User: The target is an rRNA methyltransferase from a Desulfurococcaceae archaeon.

Target sequence: MVYYVGRVYRPSDDTWLLLDVLHERGPKGDLCIDLGAGSGILGIYALLNGFCKRVVFVDVMEDAVESARLNTVANKVHHVSVVALSDGVVGAGESVDIVIANPPYLPAQDPSRIDVTVEGGVEGYETVLNFIDFAREVLRRGGVLYLVYSSLSRPEVILAYLEDRGMRVSYSKYKRFFYETIYAVECVKT

Starting minibinder sequence: MVILKFTSKSGIEYEVYLPEDNGPIAVLKQPNLSIKQAIEVAEEAFKDFDENPEEYKKIYEEYKK

A model of the two together, with the target as the first chain:
């Protein structure tokens, strides 16, 4: 059961692809972050399947933080969860084992239909790069980032940035549609 | 629902919700909270929950009466 409070990103093909990667890779971590948590479905999935012992759910949207809180209770994982309203400002601890990130990655398309929960900037990748920086800052060496993004958002820029930041792609999966490919990647902090 | 107010060792204010008698959750909403601060507070809260499970259960049961 997943509850939505106000304006919160709802699960779609990108979410399902990232869940598939998590299931296939079966990671193990003590402390994990669900970055851009939305409803919290990714972090809750990780808790329910034993990939993470504890999750901090982080989002900039108050409605997302409330949705994640409600969903952790509904799934009986709230005692191993923290929800936090944060814009991801710097200051690493390198104590996190796994970061799961579904950033807003779409380029701005239609001024009359702007959806700030899914658009990542003019080109789309801008917020994805910020999420990579946040993940690298908090992950321990050998920690793992799970990240999703679109072919519409300059995937070559995103991949080059991962490499530049010492985030080695160790597994990838994609789902091809007629006009778009969605990518989900597992990256190890070197 | 029971909501407790805490201040972390570093001065970050947060709330602990007790939606069930055995399940606290920390909620961090202080303005301009960084991810680093959220992790620090989360680790502090998790330690408190681990070390004091009966205290939270007692608070919930007493308040619900």
């Amino acid at each position: 059961m997943v509850y939505y409070v106000g304006r919160v990103y709802r699960p779609s093909d990108d979410t399902w692809l990232l869940l598939d990667v998590l299931h296939e890779r079966g990671p193990k971590g003590d402390l994990c972050i669900d970055l851009g948590a939305g409803s919290g479905i990714l972090g809750i999935y990780a808790l329910l399947n034993g990939f993470c012992k504890r999750v901090v759910f982080v989002d900039v949207m108050e409605d997302a933080v409330e949705s994640a809180r409600l969903n952790t209770v509904a799934n009986k994982v709230h005692h191993v969860s923290v929800v936090a309203l944060s814009d991801g400002v710097v200051g690493a601890g390198e104590s996190v084992d796994i970061v799961i990130a579904n950033p807003p990655y779409l380029p701005a398309q239609d001024p009359s239909r702007i959806d700030v929960t899914v658009e990542g900037g003019v080109e789309g990748y801008e917020t994805v790069l910020n999420f990579i920086d946040f993940a690298r800052e908090v992950l321990r060496r050998g920690g793992v980032l799970y990240l999703v993004y679109s072919s519409l958002s300059r995937p070559e820029v995103i991949l080059a940035y991962l490499e530049d930041r010492g985030m080695r792609v160790s597994y990838s999966k994609y789902k091809r549609f007629f006009y778009e490919t969605i990518y989900a990647v597992e990256c190890v902090k070197t | 629902m029971v909501i407790l107010k805490f201040t972390s060792k570093s001065g970050i204010e947060y709330e602990v919700y007790l939606p069930e008698d055995n399940g606290p959750i920390a909620v961090l909403k202080q303005p301009n909270l960084s991810i680093k601060q959220a992790i620090e507070v989360a680790e502090e809260a998790f330690k408190d929950f681990d070390e004091n499970p009966e205290e939270y259960k007692k608070i919930y049961e007493e308040y619900k009466k």

Expert: All structures and binding outcomes here are computed predictions, not measurements.

User: Does the binder's I35F variant bind the target more tightly than the starting design?

Expert: No, predicted binding is weaker. In the binder's first helix, I35 rests against target G88 and F134 and hydrogen-bonds to S86 through its backbone. With phenylalanine, the binder cannot be placed reliably, perhaps because the ring is too bulky. The starting design remains the current lead.

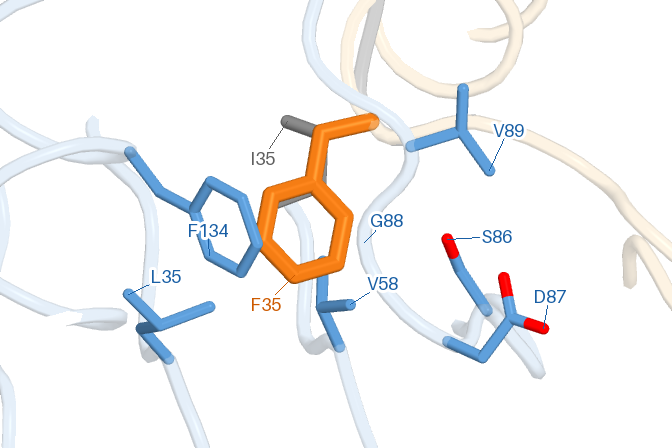
Binder mutation I35F near target S86, G88 and F134, with the old side chain gray, the new one orange and target residues blue. Only one of the repeated predictions is pictured each time, with dashes for its possible hydrogen bonds; the text follows the consensus of the predictions, so the two can differ.

User: Is binding lower or higher after L33S?

Expert: Higher, as modeled, and this variant becomes the current lead. Either residue in this binder loop makes a backbone hydrogen bond to target S86. Elsewhere, binder V27 and E43 lose their packing with target R69 and L31, respectively. The contacts do not explain the gain, though a small polar residue may suit a spot where leucine has little to pack against.

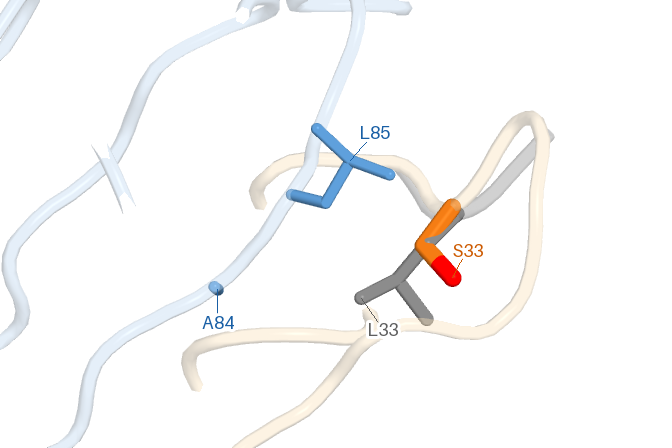
Binder mutation L33S beside target A84 and L85.

User: Would you expect I25V to help the binder engage the target?

Expert: No, it should hinder engagement greatly. On the binder's third strand, I25 touches target R69, H78 and S81. Valine, one carbon smaller, loses S81, while binder V27 trades its contact with target V83 for R69. Isoleucine's extra reach probably helps seat the strand, and I25 stays.

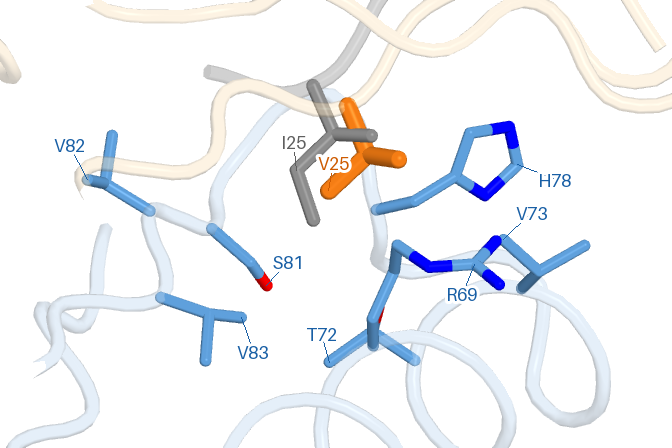
Binder mutation I25V among target R69, H78, S81 and V83.

User: What is your best estimate: does V27A strengthen, weaken or preserve binding?

Expert: It roughly preserves binding, by this estimate, so the current lead stands. Binder V27 packs against target V83, which alanine only grazes, and binder I35 loses target G88. Binder K29 gains a salt bridge to target E66 but also approaches the like-charged R69. These effects may cancel.

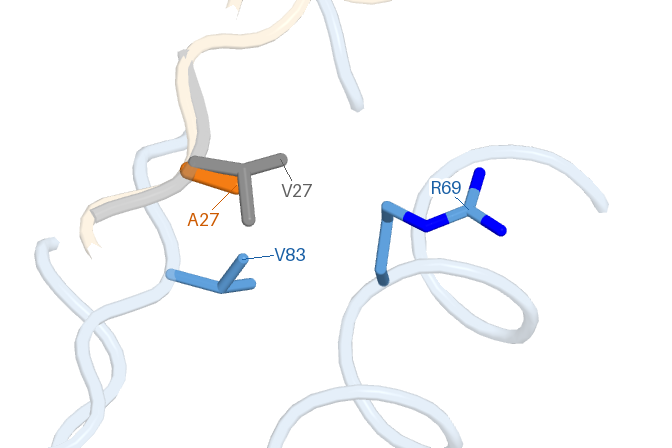
Binder mutation V27A with target R69 and V83.

User: Does the S33I variant bind more tightly than the current lead?

Expert: No, computed binding is weaker, so S33 stays. The backbone hydrogen bond to target S86 persists, and binder V27 and E43 regain target R69 and L31. This resembles the original leucine arrangement, suggesting that a large hydrophobic residue suits this loop poorly even when contacts return.

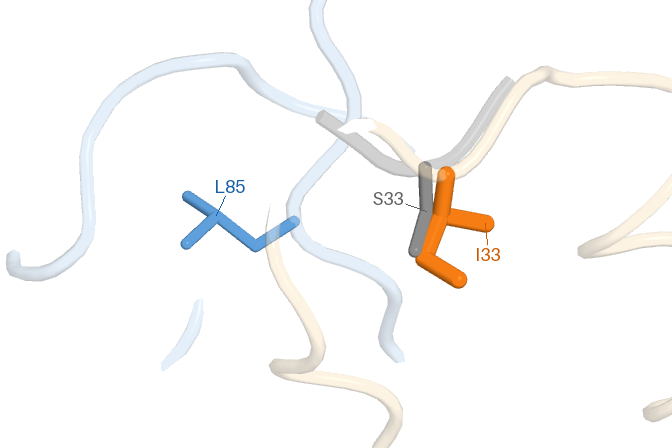
Binder mutation S33I next to target L85.

User: Is binding lower or higher after S34T, I35N and K36F together?

Expert: Higher in the prediction, and all three enter the current lead. Binder S34 touches target V89, whereas T34 only brushes S86 and D87. Binder N35 keeps isoleucine's contact with target F134 and hydrogen-bonds to S86 and the backbone of D87 and G88, a natural role for an amide. Binder K36 reaches target G91 and A92, while F36 also covers V89, V90, F134, E137 and V138, a largely hydrophobic patch suited to a ring.

Nearby, binder I39 exchanges target V96 for F134, binder A42 gains target V56, and binder E43 hydrogen-bonds to target S95, while binder S33 loses its bond to target S86. This variant cannot assign credit to any single mutation.

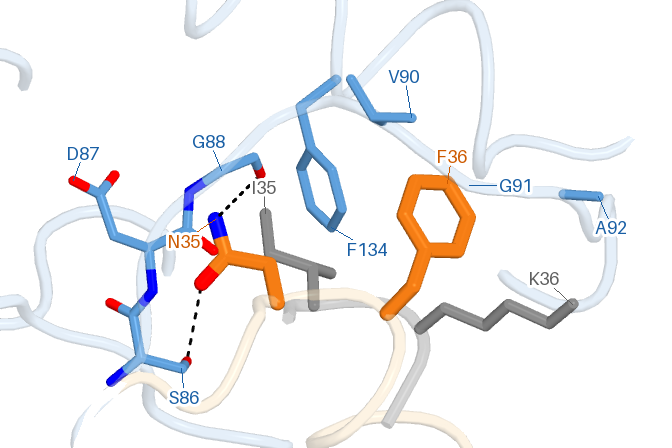
Binder mutations I35N and K36F with target S86, D87, G88, G91, A92 and F134.

User: Would you expect G23L to help engagement?

Expert: Yes, it should help, and it is carried forward. Binder G23 offers target H78 a backbone hydrogen bond, whereas leucine lies against both H78 and H79, plausibly giving their rings a nonpolar surface to rest on. Binder D21 swaps a salt bridge with target K76 for a hydrogen bond to H78, and binder M1 gains target R69.

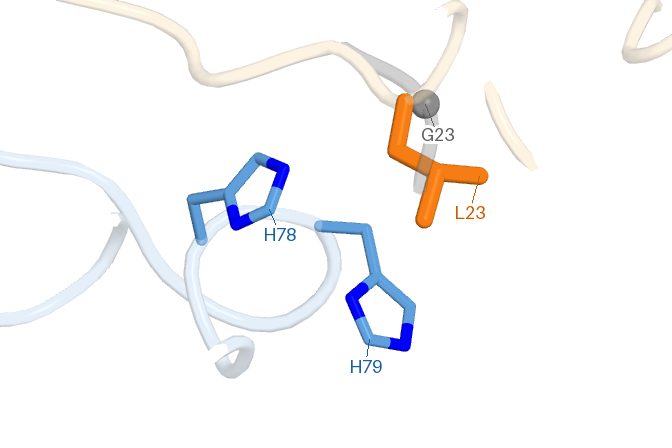
Binder mutation G23L beside target H78 and H79.

User: By your estimate, does S33L now strengthen, weaken or preserve binding?

Expert: It weakens predicted binding sharply, so serine is kept. Binder S33 now pairs backbone to backbone with target D87, while leucine bonds to S86 instead. Binder N35 loses packing with target S86, and binder M1 and K29 lose target R69 and E66. New contacts at binder F36, I39 and E43 do not compensate. Leucine may shift the loop out of its preferred position.

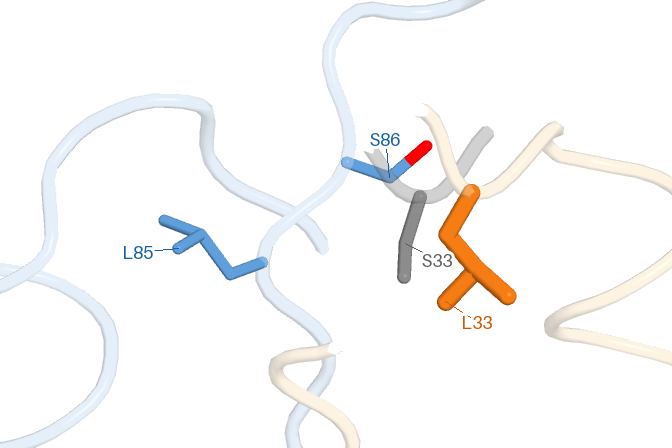
Binder mutation S33L near target L85 and S86.

User: Does a variant with F36N, F46H and D50Y bind more tightly than the current lead?

Expert: No, it is predicted to bind far more weakly and is set aside. In the current lead, F36 covers the patch around target V90 and V138, F46 lies against target R54 and V80 through V82, and D50 forms a salt bridge with target R54. The variant has no dependable bound arrangement. Losing two hydrophobic rings and a charge could all contribute.

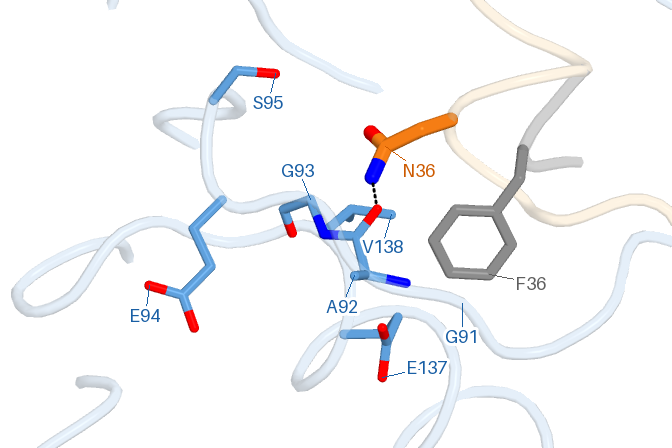
Binder mutation F36N with target G91, A92, E137 and V138.

User: Is binding lower or higher after L28A?

Expert: Much lower, as computed, so L28 stays. Both residues pair with the backbone of target V83 and L85 and touch A84. The losses appear elsewhere: binder M1 with target R69, binder K29 with target E66, and the packing of binder N35 against target S86. Leucine's bulk may support the binder's shape, though the local contacts leave the cause open.

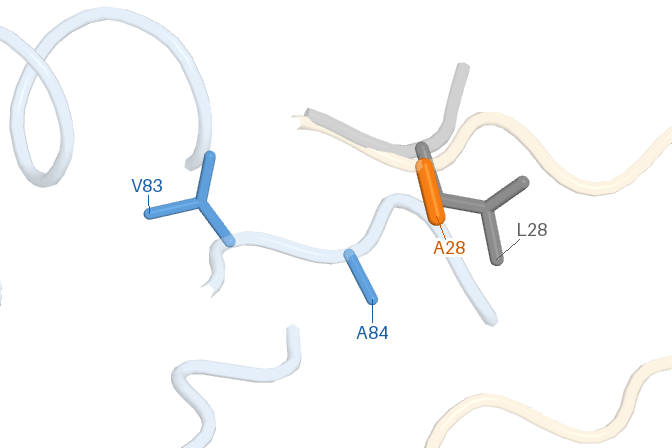
Binder mutation L28A alongside target V83 and A84.

User: Would you expect A42Q to help the binder engage?

Expert: No, it should hinder engagement severely. Binder A42 sits on the helix against target V56 and V82, and with glutamine no convincing complex emerges. A longer, polar side chain probably fits badly against those valines, where a methyl group is enough. Alanine is retained.

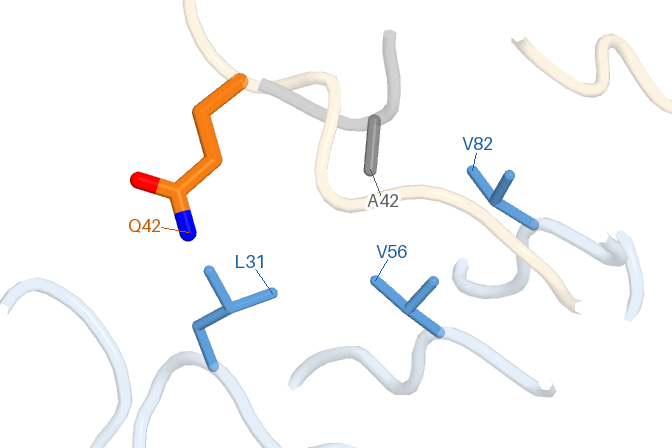
Binder mutation A42Q, overlaid on the earlier design's pose, with target L31, V56 and V82.

User: Would you estimate that E43L strengthens, weakens or preserves binding?

Expert: It strengthens binding, by this estimate, and joins the current lead. Binder E43 hydrogen-bonds to target S95, whereas leucine packs against target L31. That hydrophobic pairing apparently outweighs losing both the hydrogen bond and the salt bridge from binder K29 to target E66.

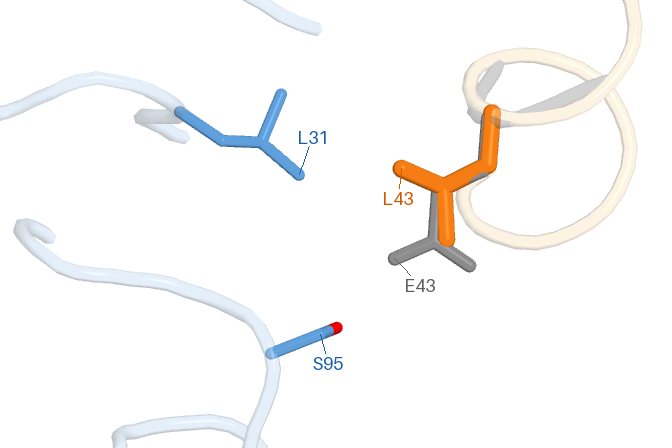
Binder mutation E43L with target L31 and S95.

User: Does the T34Y variant bind more tightly than the current lead?

Expert: No, modeled binding is far weaker, and T34 stays. Threonine only skims target S86 and D87, while tyrosine reaches V89. However, binder S33 and N35 lose hydrogen bonds to target D87 and S86, respectively, and binder V27 loses target R69. Accommodating the ring seems to disrupt its neighbors' polar contacts.

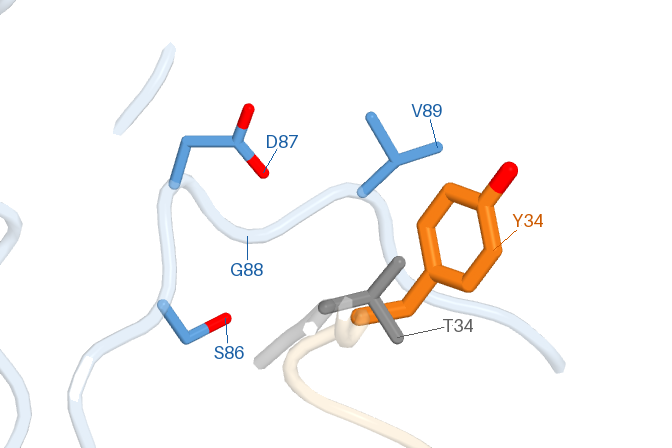
Binder mutation T34Y beside target S86 through V89.

User: Is binding lower or higher after D21Q, L23Y and P24L?

Expert: Far lower in the prediction, so none is kept. In the current lead, D21 hydrogen-bonds to target H78, L23 rests on target H78 and H79, and P24 lightly touches both histidines. The variant's placement is too uncertain to describe. Added bulk or the loss of proline's rigidity might distort this binder loop, but the effects cannot be separated.

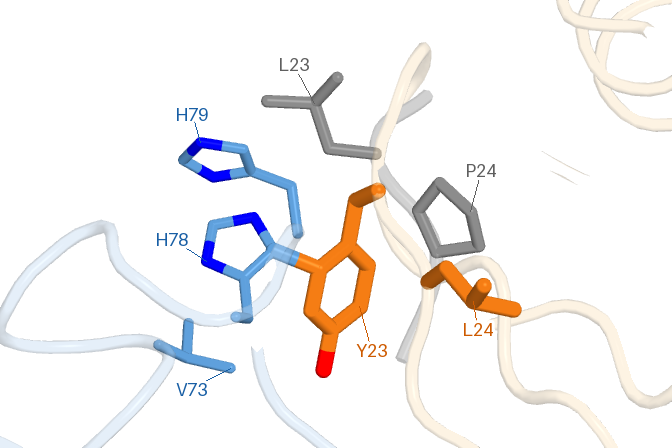
Binder mutations L23Y and P24L near target V73, H78 and H79.

User: Would you expect A26D, N35H and F46L to help engagement?

Expert: No, together they should hinder it greatly, leaving the current lead unchanged. Binder A26 touches target V82 and pairs with the V83 backbone, binder N35 bonds to target S86 through G88, and binder F46 covers target R54 and V80 through V82. No trustworthy complex is predicted for the variant. A charge against valine, altered hydrogen bonding and reduced packing are all possible causes.

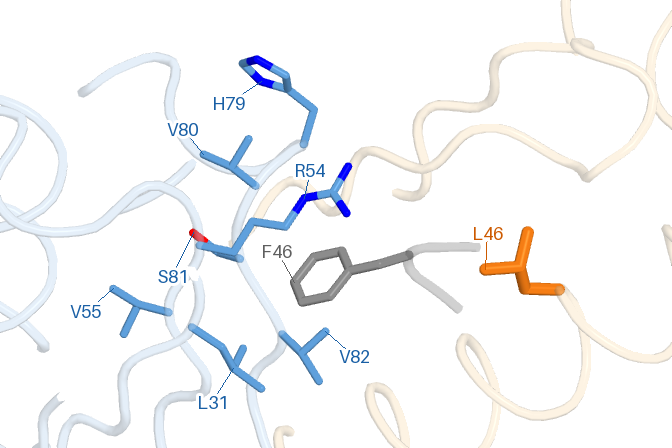
Binder mutation F46L, overlaid on the earlier design's pose, with target R54, V80, S81 and V82.

User: What is your estimate for N35I alone: does it strengthen, weaken or preserve binding?

Expert: It weakens predicted binding substantially, so N35 stays. Isoleucine touches target I33 and V138 and makes backbone bonds to S86 and G88, but its side chain cannot reproduce asparagine's hydrogen bonds to that loop. Binder S33 and T34 gain bonds to target S86, yet binder F36 and I39 lose target F134, and binder A42 loses target V56. This single reversal shows that asparagine matters in this setting, probably by positioning the helix.

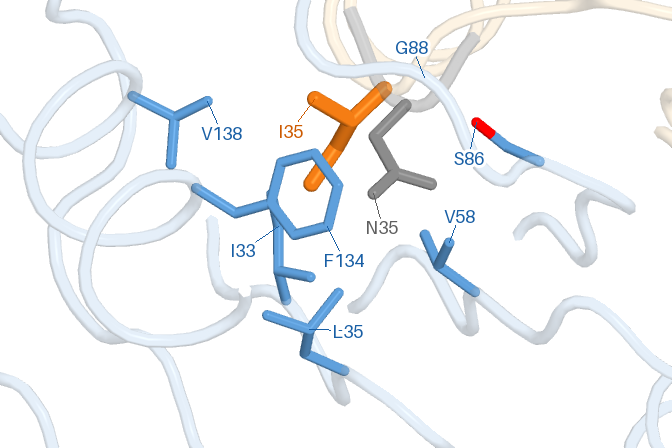
Binder mutation N35I among target I33, S86, G88, F134 and V138.

User: Does a variant with L23Q, S33H and I39F bind more tightly than the current lead?

Expert: No, binding is expected to be far weaker, and the variant is dropped. In the current lead, L23 meets target H78 and H79, S33 bonds to the target D87 backbone, and I39 nestles against target I33, F134 and V138. The variant yields no reliable binding geometry. Crowding at binder positions 33 or 39 and lost hydrophobic contact at 23 are plausible, but none is isolated.

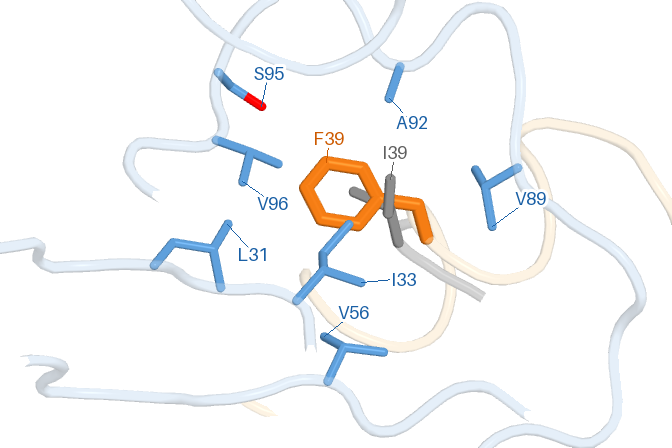
Binder mutation I39F with target L31, I33, V56 and V96.

User: Which design is best overall, and what does this target want from a binder?

Expert: The best design carries G23L, L33S, S34T, I35N, K36F and E43L. It is predicted to bind far better than the starting design, with a confidently modeled interface.

Its sequence: MVILKFTSKSGIEYEVYLPEDNLPIAVLKQPNSTNFQAIEVALEAFKDFDENPEEYKKIYEEYKK

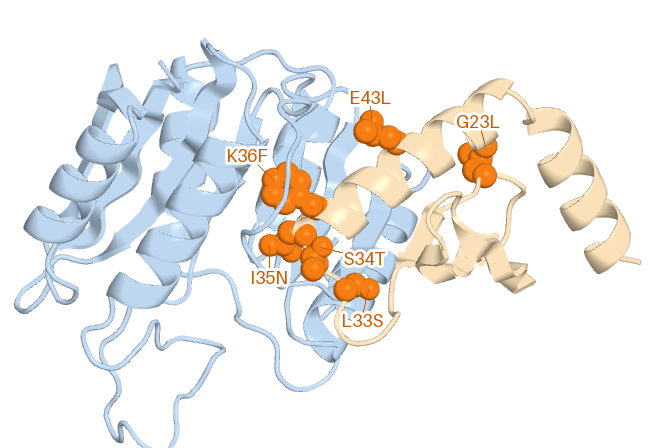
The whole final complex, with the target pale blue, the binder pale orange and side chains that differ from the start as orange spheres.

The predictions favor a binder strand that pairs with target V83 and L85 through the backbone of binder A26 and L28. Binder I25 and L28 need their full hydrophobic side chains, while position 27 tolerates alanine. Just before the strand, leucine at binder position 23 suits target H78 and H79.

Against the target's S86 to G88 loop, they favor compact polar residues: serine at binder position 33, threonine over tyrosine at 34, and a hydrogen-bonding asparagine at 35.

Along the binder helix, they favor hydrophobic packing, with a small A42 against target V56 and V82 and L43 against target L31. Binder F36 and I39 cover target F134 and V138, while binder F46 and D50 meet target R54 through packing and charge, although these four change only in combined variants.

The predictions argue against trimming binder I25 or L28, placing large hydrophobic residues at positions 33 to 35, or putting a long polar side chain at 42.